Student: The target is holo-[acyl-carrier-protein] synthase from Clostridia: MRILNGIDIIRISRIKNIIEKFGDKFINRVFLPNEIKYCESRGNKAIHYAVRIAAKEAVAKALGTGISKDISWKDIEVVNNDTGKPEVILHNEAKNVLKRMGGYDVSLSLSHEGNNAVAQVIILIKS

The starting minibinder is: DDDDEEEEEELIERLAVLLGFPPGIVRFFVEEILESDDDEEVIGHALFLEQFSRDKARAARLLAELLALRARRR

Predicted starting complex, target first:
Amino acid sequence: MRILNGIDIIRISRIKNIIEKFGDKFINRVFLPNEIKYCESRGNKAIHYAVRIAAKEAVAKALGTGISKDISWKDIEVVNNDTGKPEVILHNEAKNVLKRMGGYDVSLSLSHEGNNAVAQVIILIKS
Amino acid sequence: DDDDEEEEEELIERLAVLLGFPPGIVRFFVEEILESDDDEEVIGHALFLEQFSRDKARAARLLAELLALRARRR
């Protein structure tokens, strides 16, 4: 068993400023419809968008790819399960990369404090 | 053009360091600037980005390189 990880931290106010400047252009480029629905249902939506950006970046780091021409923002989806716990769904090339490396579990944790949003990702790899 | 793609990727990396953003966020900005036909919109985007840098002169120079790349692609 091998472990890969990724971590990312983002300032929430910077994401808020980007969303204010670019609106749906930014939101629709980065997020899938279910992510938008979730974030727009929350009282402080900038926090929820920011932790999801951090999550997508953290996943891309853990995969070794970064967000690139081959692995887009929308290939990495953050969902909340029945208990509200955040989880990751990988699509398209991100899913293929995970499969090729022998990855069988992706664990996500999100947090925010003050103006900071952080995401941590751990990927379990079959030896 | 492969040379243009390499220059674009280098600009993304340099801008990410300078502006303090993750590279994926910078990629969004670079793509918006390179894809826009509206010069006033593009200048506005560059000025918006400049505000995040602690080194305004270096940010202006690097954003000018991005604008030059845009001009060559058109």
């Amino acid at each position: 068993m091998r472990i890969l990880n990724g971590i990312d931290i983002i300032r929430i106010s910077r994401i808020k400023n980007i969303i204010e400047k670019f609106g749906d252009k930014f939101i629709n480029r980065v997020f899938l419809p279910n992510e938008i629905k979730y974030c727009e249902s929350r009282g402080n939506k900038a926090i929820h968008y920011a932790v999801r950006i951090a999550a997508k970046e953290a996943v891309a780091k853990a995969l070794g790819t970064g967000i690139s021409k081959d692995i887009s923002w929308k290939d990495i989806e953050v969902v909340n399960n029945d208990t509200g716990k955040p989880e990751v769904i990988l699509h398209n090339e991100a899913k293929n990369v995970l499969k090729r490396m022998g990855g069988y579990d992706v664990s996500l944790s999100l947090s925010h404090e003050g103006n900071n949003a952080v995401a941590q990702v751990i990927i379990l790899i079959k030896s | 053009d492969d040379d243009d793609e390499e220059e674009e990727e280098e600009l993304i990396e340099r801008l990410a360091v300078l502006l303090g953003f993750p590279p994926g966020i910078v990629r969004f900005f670079v793509e918006e600037i390179l894809e826009s036909d509206d010069d006033e919109e593009v200048i506005g985007h560059a000025l918006f980005l400049e505000q995040f840098s602690r080194d305004k002169a270096r940010a202006a120079r690097l954003l000018a390189e991005l604008l030059a790349l845009r001009a060559r692609r058109r």

All structures and binding outcomes here are computed predictions, not laboratory measurements.

The first trial is F21W/P22H, in a binder loop where F21 rests against target R14 and I18, and P22 against target I10 and E57. What happens?

Tutor: The pair is expected to hurt, so the starting design remains the parent sequence. H22 adds hydrogen bonds to target D8 and I9, but W21 loses target I18, and the binder's backbone bonds to target R14 and E57 disappear. The larger rings may displace the loop, though neither can be blamed alone.

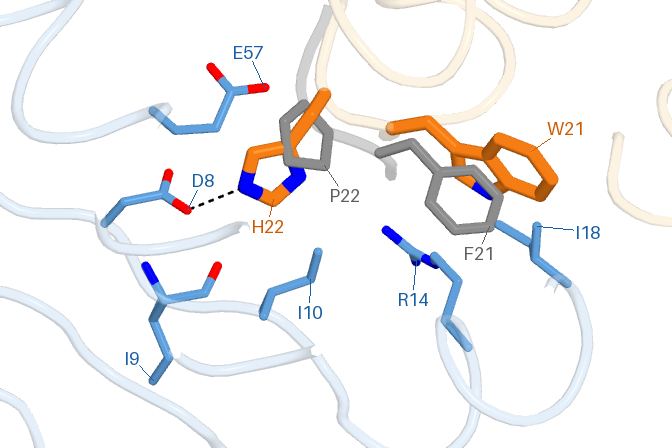
F21W/P22H, with old side chains in gray, new ones in orange, and target residues including D8, R14, I18 and E57 in blue. Throughout, dashed lines are the polar contacts of just the one model drawn; the discussion ignores those that don't recur across predictions.

Student: F29, in the binder's second helix, touches target I18 and F22. What about F29M?

Tutor: This design is more likely to bind, by the model, and becomes the parent sequence. M29 keeps only target F22, which binder E32 now touches too. Flexible methionine may let its neighbors settle around that ring.

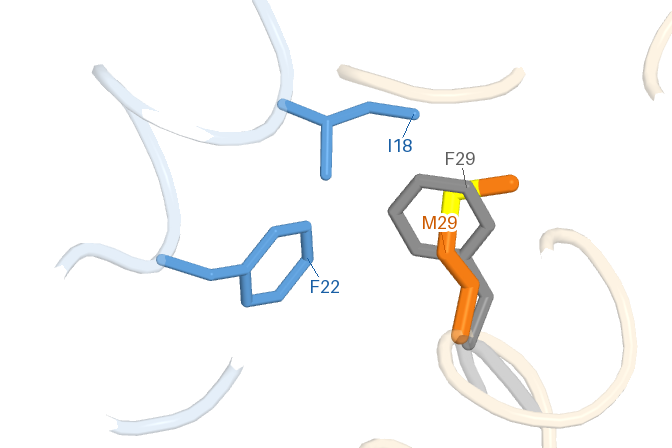
F29M beside target I18 and F22.

Student: Binder F28 lies against target F22, K25, F26 and R29, while F52, in the third helix, meets target R14. How does F28V/F52W fare?

Tutor: It is predicted to be harmful and is dropped. V28 touches target F26, R29 and V30, W52 shifts to target N17, and the binder's P22 and G24 lose target E57. Shrinking one side chain while enlarging another may tilt the binder.

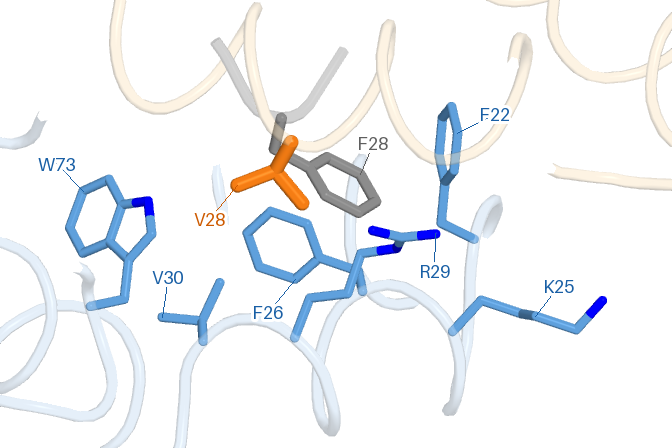
F28V among target F22, K25, F26, R29 and V30.

Student: And H45I, where the binder's third helix touches target F22?

Tutor: It is predicted to be harmless but no improvement, so the parent sequence stays. I45 still meets target F22, suggesting that either side chain can cover it.

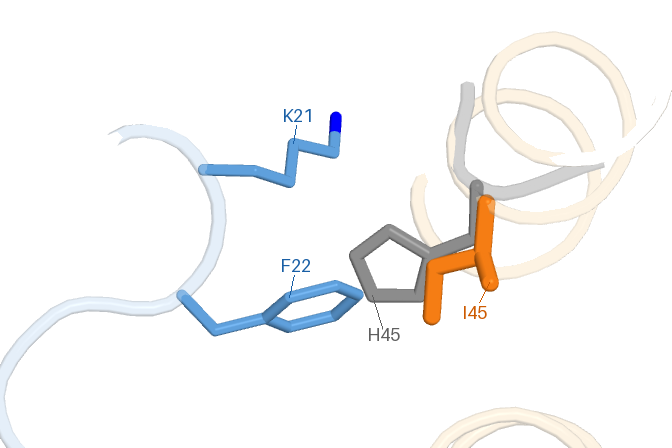
H45I near target K21 and F22.

Student: What about G24A/H45I? Binder H45 touches target F22, and G24, in the second helix, hydrogen-bonds through its backbone to target E57.

Tutor: Together they are expected to help, and both enter the parent sequence. A24 gives up that bond but nestles against target I67 and W73, while I45 stays on F22. Since H45I alone changes little, the gain probably comes from alanine's methyl group reaching a hydrophobic patch, at least with I45 present.

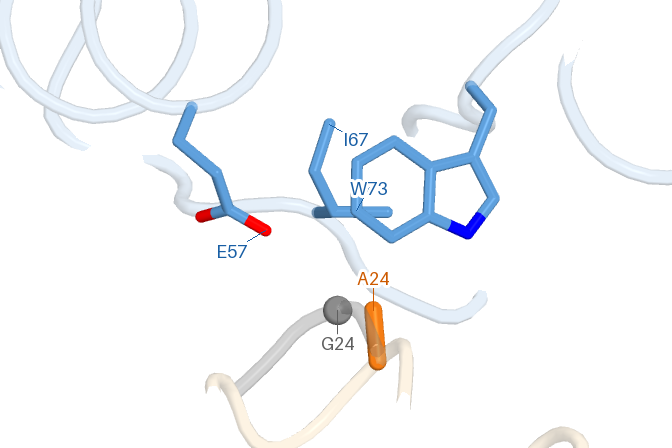
G24A with target E57, I67 and W73.

Student: R58, in the binder's fourth helix, has no stable target contact. Does R58K matter?

Tutor: It is predicted to be neutral and is not kept. Lysine also makes no lasting contact and preserves the charge, which probably explains the result.

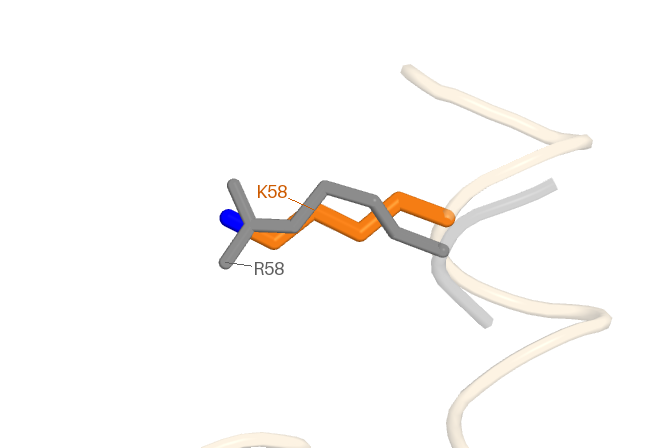
R58K, with no target residue close enough to draw.

Student: F52H changes the binder ring lying against target R14. What follows?

Tutor: The design is less likely to bind, by the model, so F52 stays. H52 only grazes target N17. A smaller, more polar ring seems less suited to covering arginine's long side chain.

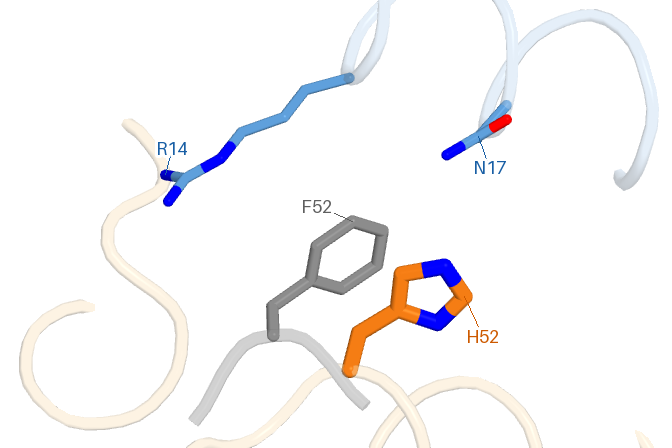
F52H near target R14 and N17.

Student: I25, in the binder's second helix, now contacts target W73. How does I25V do?

Tutor: It is expected to hurt and is set aside. V25 keeps W73 and adds target I18, and further contacts appear elsewhere, so the contacts don't explain this result.

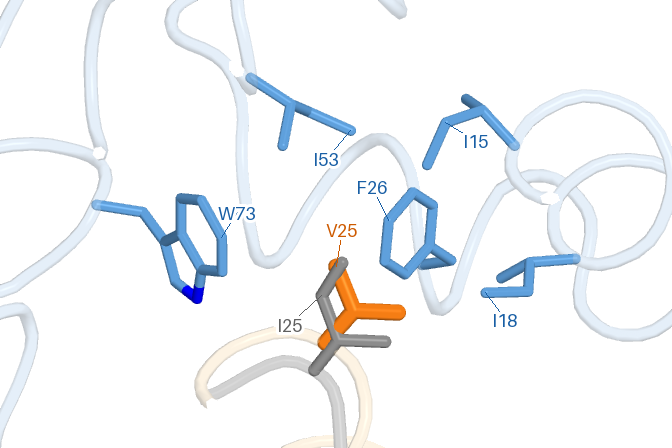
I25V among target I18, F26, I53 and W73.

Student: And I25K, at that same position against target W73?

Tutor: That is predicted to be very harmful, and I25 remains. The variant cannot be placed reliably on the target, so its contacts are unknown. Burying a charge among hydrophobic side chains is a plausible cause.

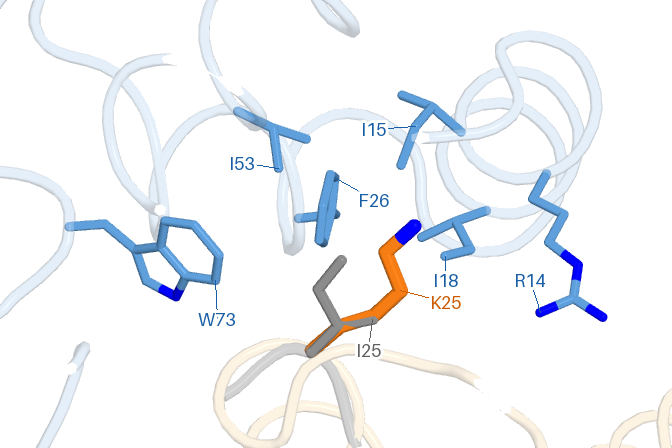
I25K laid onto the earlier design's pose, near target I18, F26, I53 and W73.

Student: F48, in the binder's third helix, spans target N17, I18, K21 and F22. What does F48D do?

Tutor: It leaves the design far less likely to bind, by the model, and is rejected. D48 forms a salt bridge with target K21 but loses the other partners, and binder F52 leaves target R14. An ion pair apparently cannot replace the ring's broad nonpolar surface.

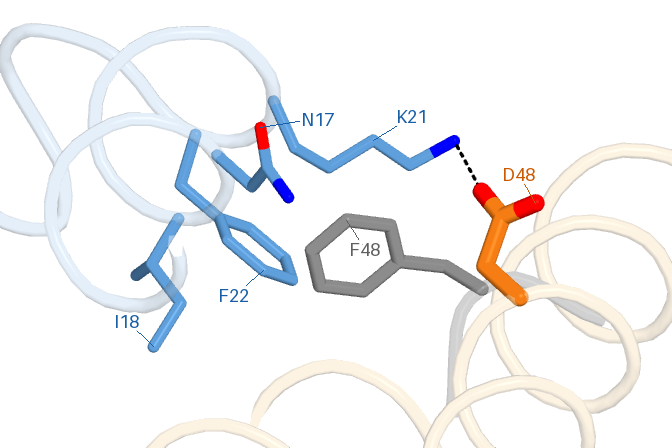
F48D facing target N17, I18, K21 and F22.

Student: E32, in the binder's second helix, touches target F22 and forms salt bridges with target K25 and R29. What about E32H?

Tutor: It is expected to hurt badly, so E32 stays. H32 lies against target F22 and K25, but both salt bridges vanish, and binder F48 loses F22. Histidine is mostly uncharged, and this basic patch probably needs a negative partner.

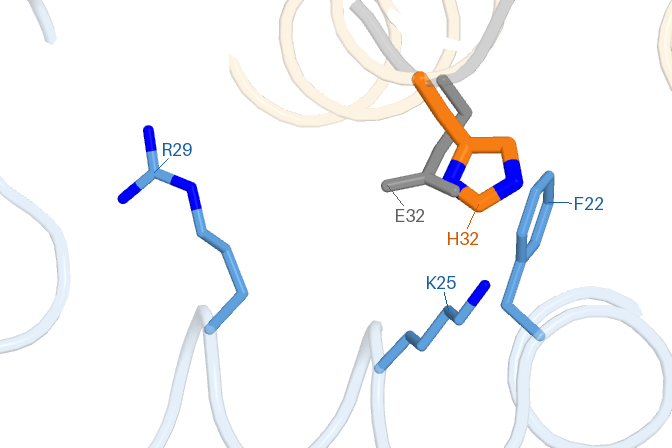
E32H with target F22, K25 and R29.

Student: Next door, binder E31 pairs with target R29. How does E31D compare?

Tutor: The mutation is predicted to be harmless, with no gain to carry forward. D31 keeps the salt bridge, suggesting that a shorter acid reaches well enough.

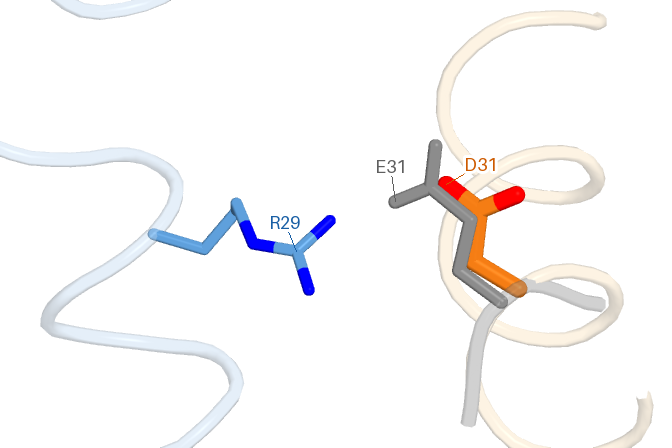
E31D beside target R29.

Student: F48N puts a neutral amide where the binder's ring covers target N17, I18, K21 and F22. What is the outcome?

Tutor: It is predicted to be strongly harmful and is discarded. N48 merely brushes target K21. Aspartate's charge was therefore probably not the whole problem, since both small polar residues leave target I18 and F22 without the ring.

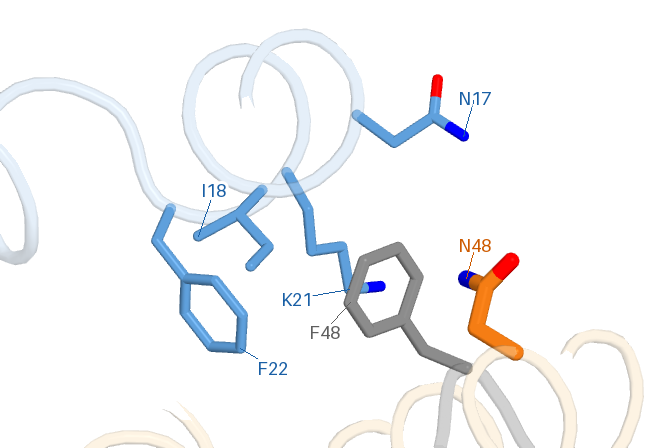
F48N facing target N17, I18, K21 and F22.

Student: And E9I/F48H? E9, in the binder's first helix, has no persistent target contact, while F48 covers that same patch.

Tutor: By the model, this design is much less likely to bind, and neither mutation is kept. Binder I9 finds no steady partner, and H48 retains target N17 and K21 but loses I18 and F22. That loss fits the other F48 variants, though a contribution from E9I cannot be excluded.

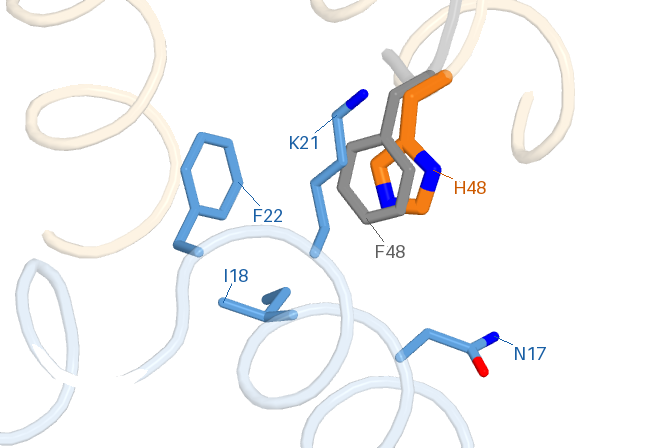
F48H facing target N17, I18, K21 and F22.

Student: In the binder's loop, P22 leans on target E57. What does P22S bring?

Tutor: It is predicted to be helpful and joins the parent sequence. S22 hydrogen-bonds to target E57. A small hydroxyl donor likely suits that carboxylate better than proline, which cannot donate a hydrogen bond.

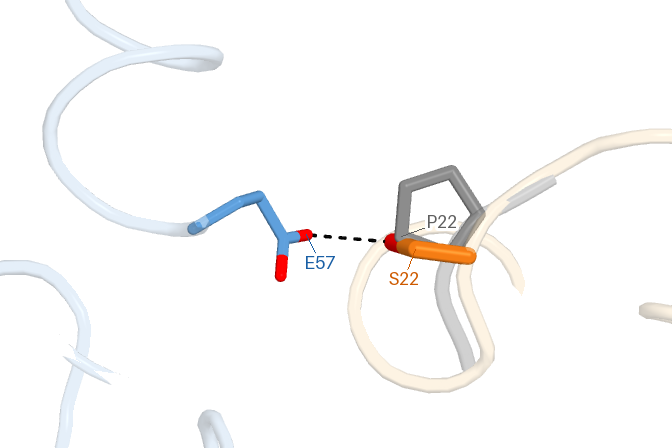
P22S beside target E57.

Student: Its loop neighbor F21 sits against target R14 and I18. How about F21M?

Tutor: The design is about as likely to bind, by the model, so F21 stays. M21 only skims target R14, while binder F52 gains a backbone hydrogen bond to that arginine, perhaps offsetting the lost packing.

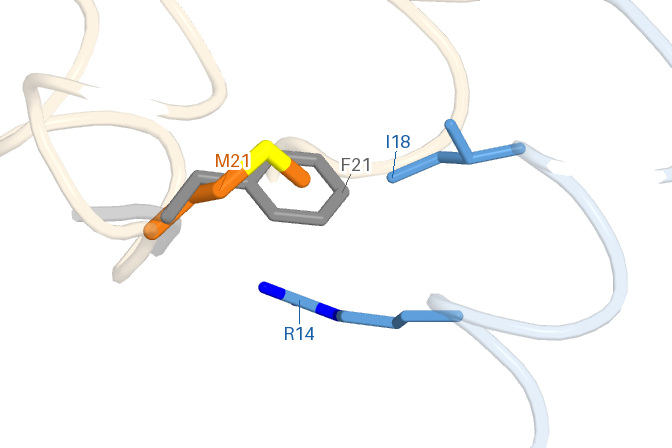
F21M near target R14 and I18.

Student: Which design comes out best overall?

Tutor: The one carrying P22S/G24A/F29M/H45I, which is far more likely to bind than the start, by the model, and has a confidently predicted interface: DDDDEEEEEELIERLAVLLGFSPAIVRFMVEEILESDDDEEVIGIALFLEQFSRDKARAARLLAELLALRARRR

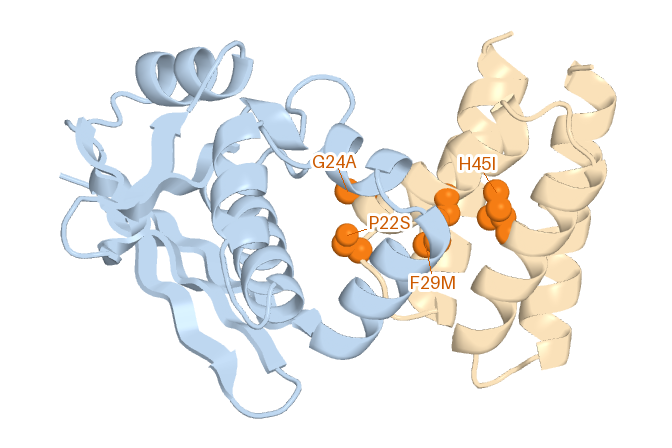
The final complex, with the target pale blue, the binder pale orange, and side chains that differ from the start as orange spheres.

Student: What does this target want from a binder?

Tutor: The predictions favor hydrophobic contacts bordered by acidic residues. On the binder, that means phenylalanine at 48 over target I18 and F22, isoleucine at 25 against target W73, and alanine at 24 beside target I67 and W73. Binder F28, M29 and I45 gather around target F22, while binder F52 covers target R14.

Among polar contacts, they favor binder E32 between target K25 and R29, either acid at 31, and serine at 22 for target E57. Binder positions 21, 45 and 58 tolerate the single mutations tried. The changes to avoid are polar replacements at 48 or 52, a charged or shorter side chain at 25, and loss of the negative charge at 32.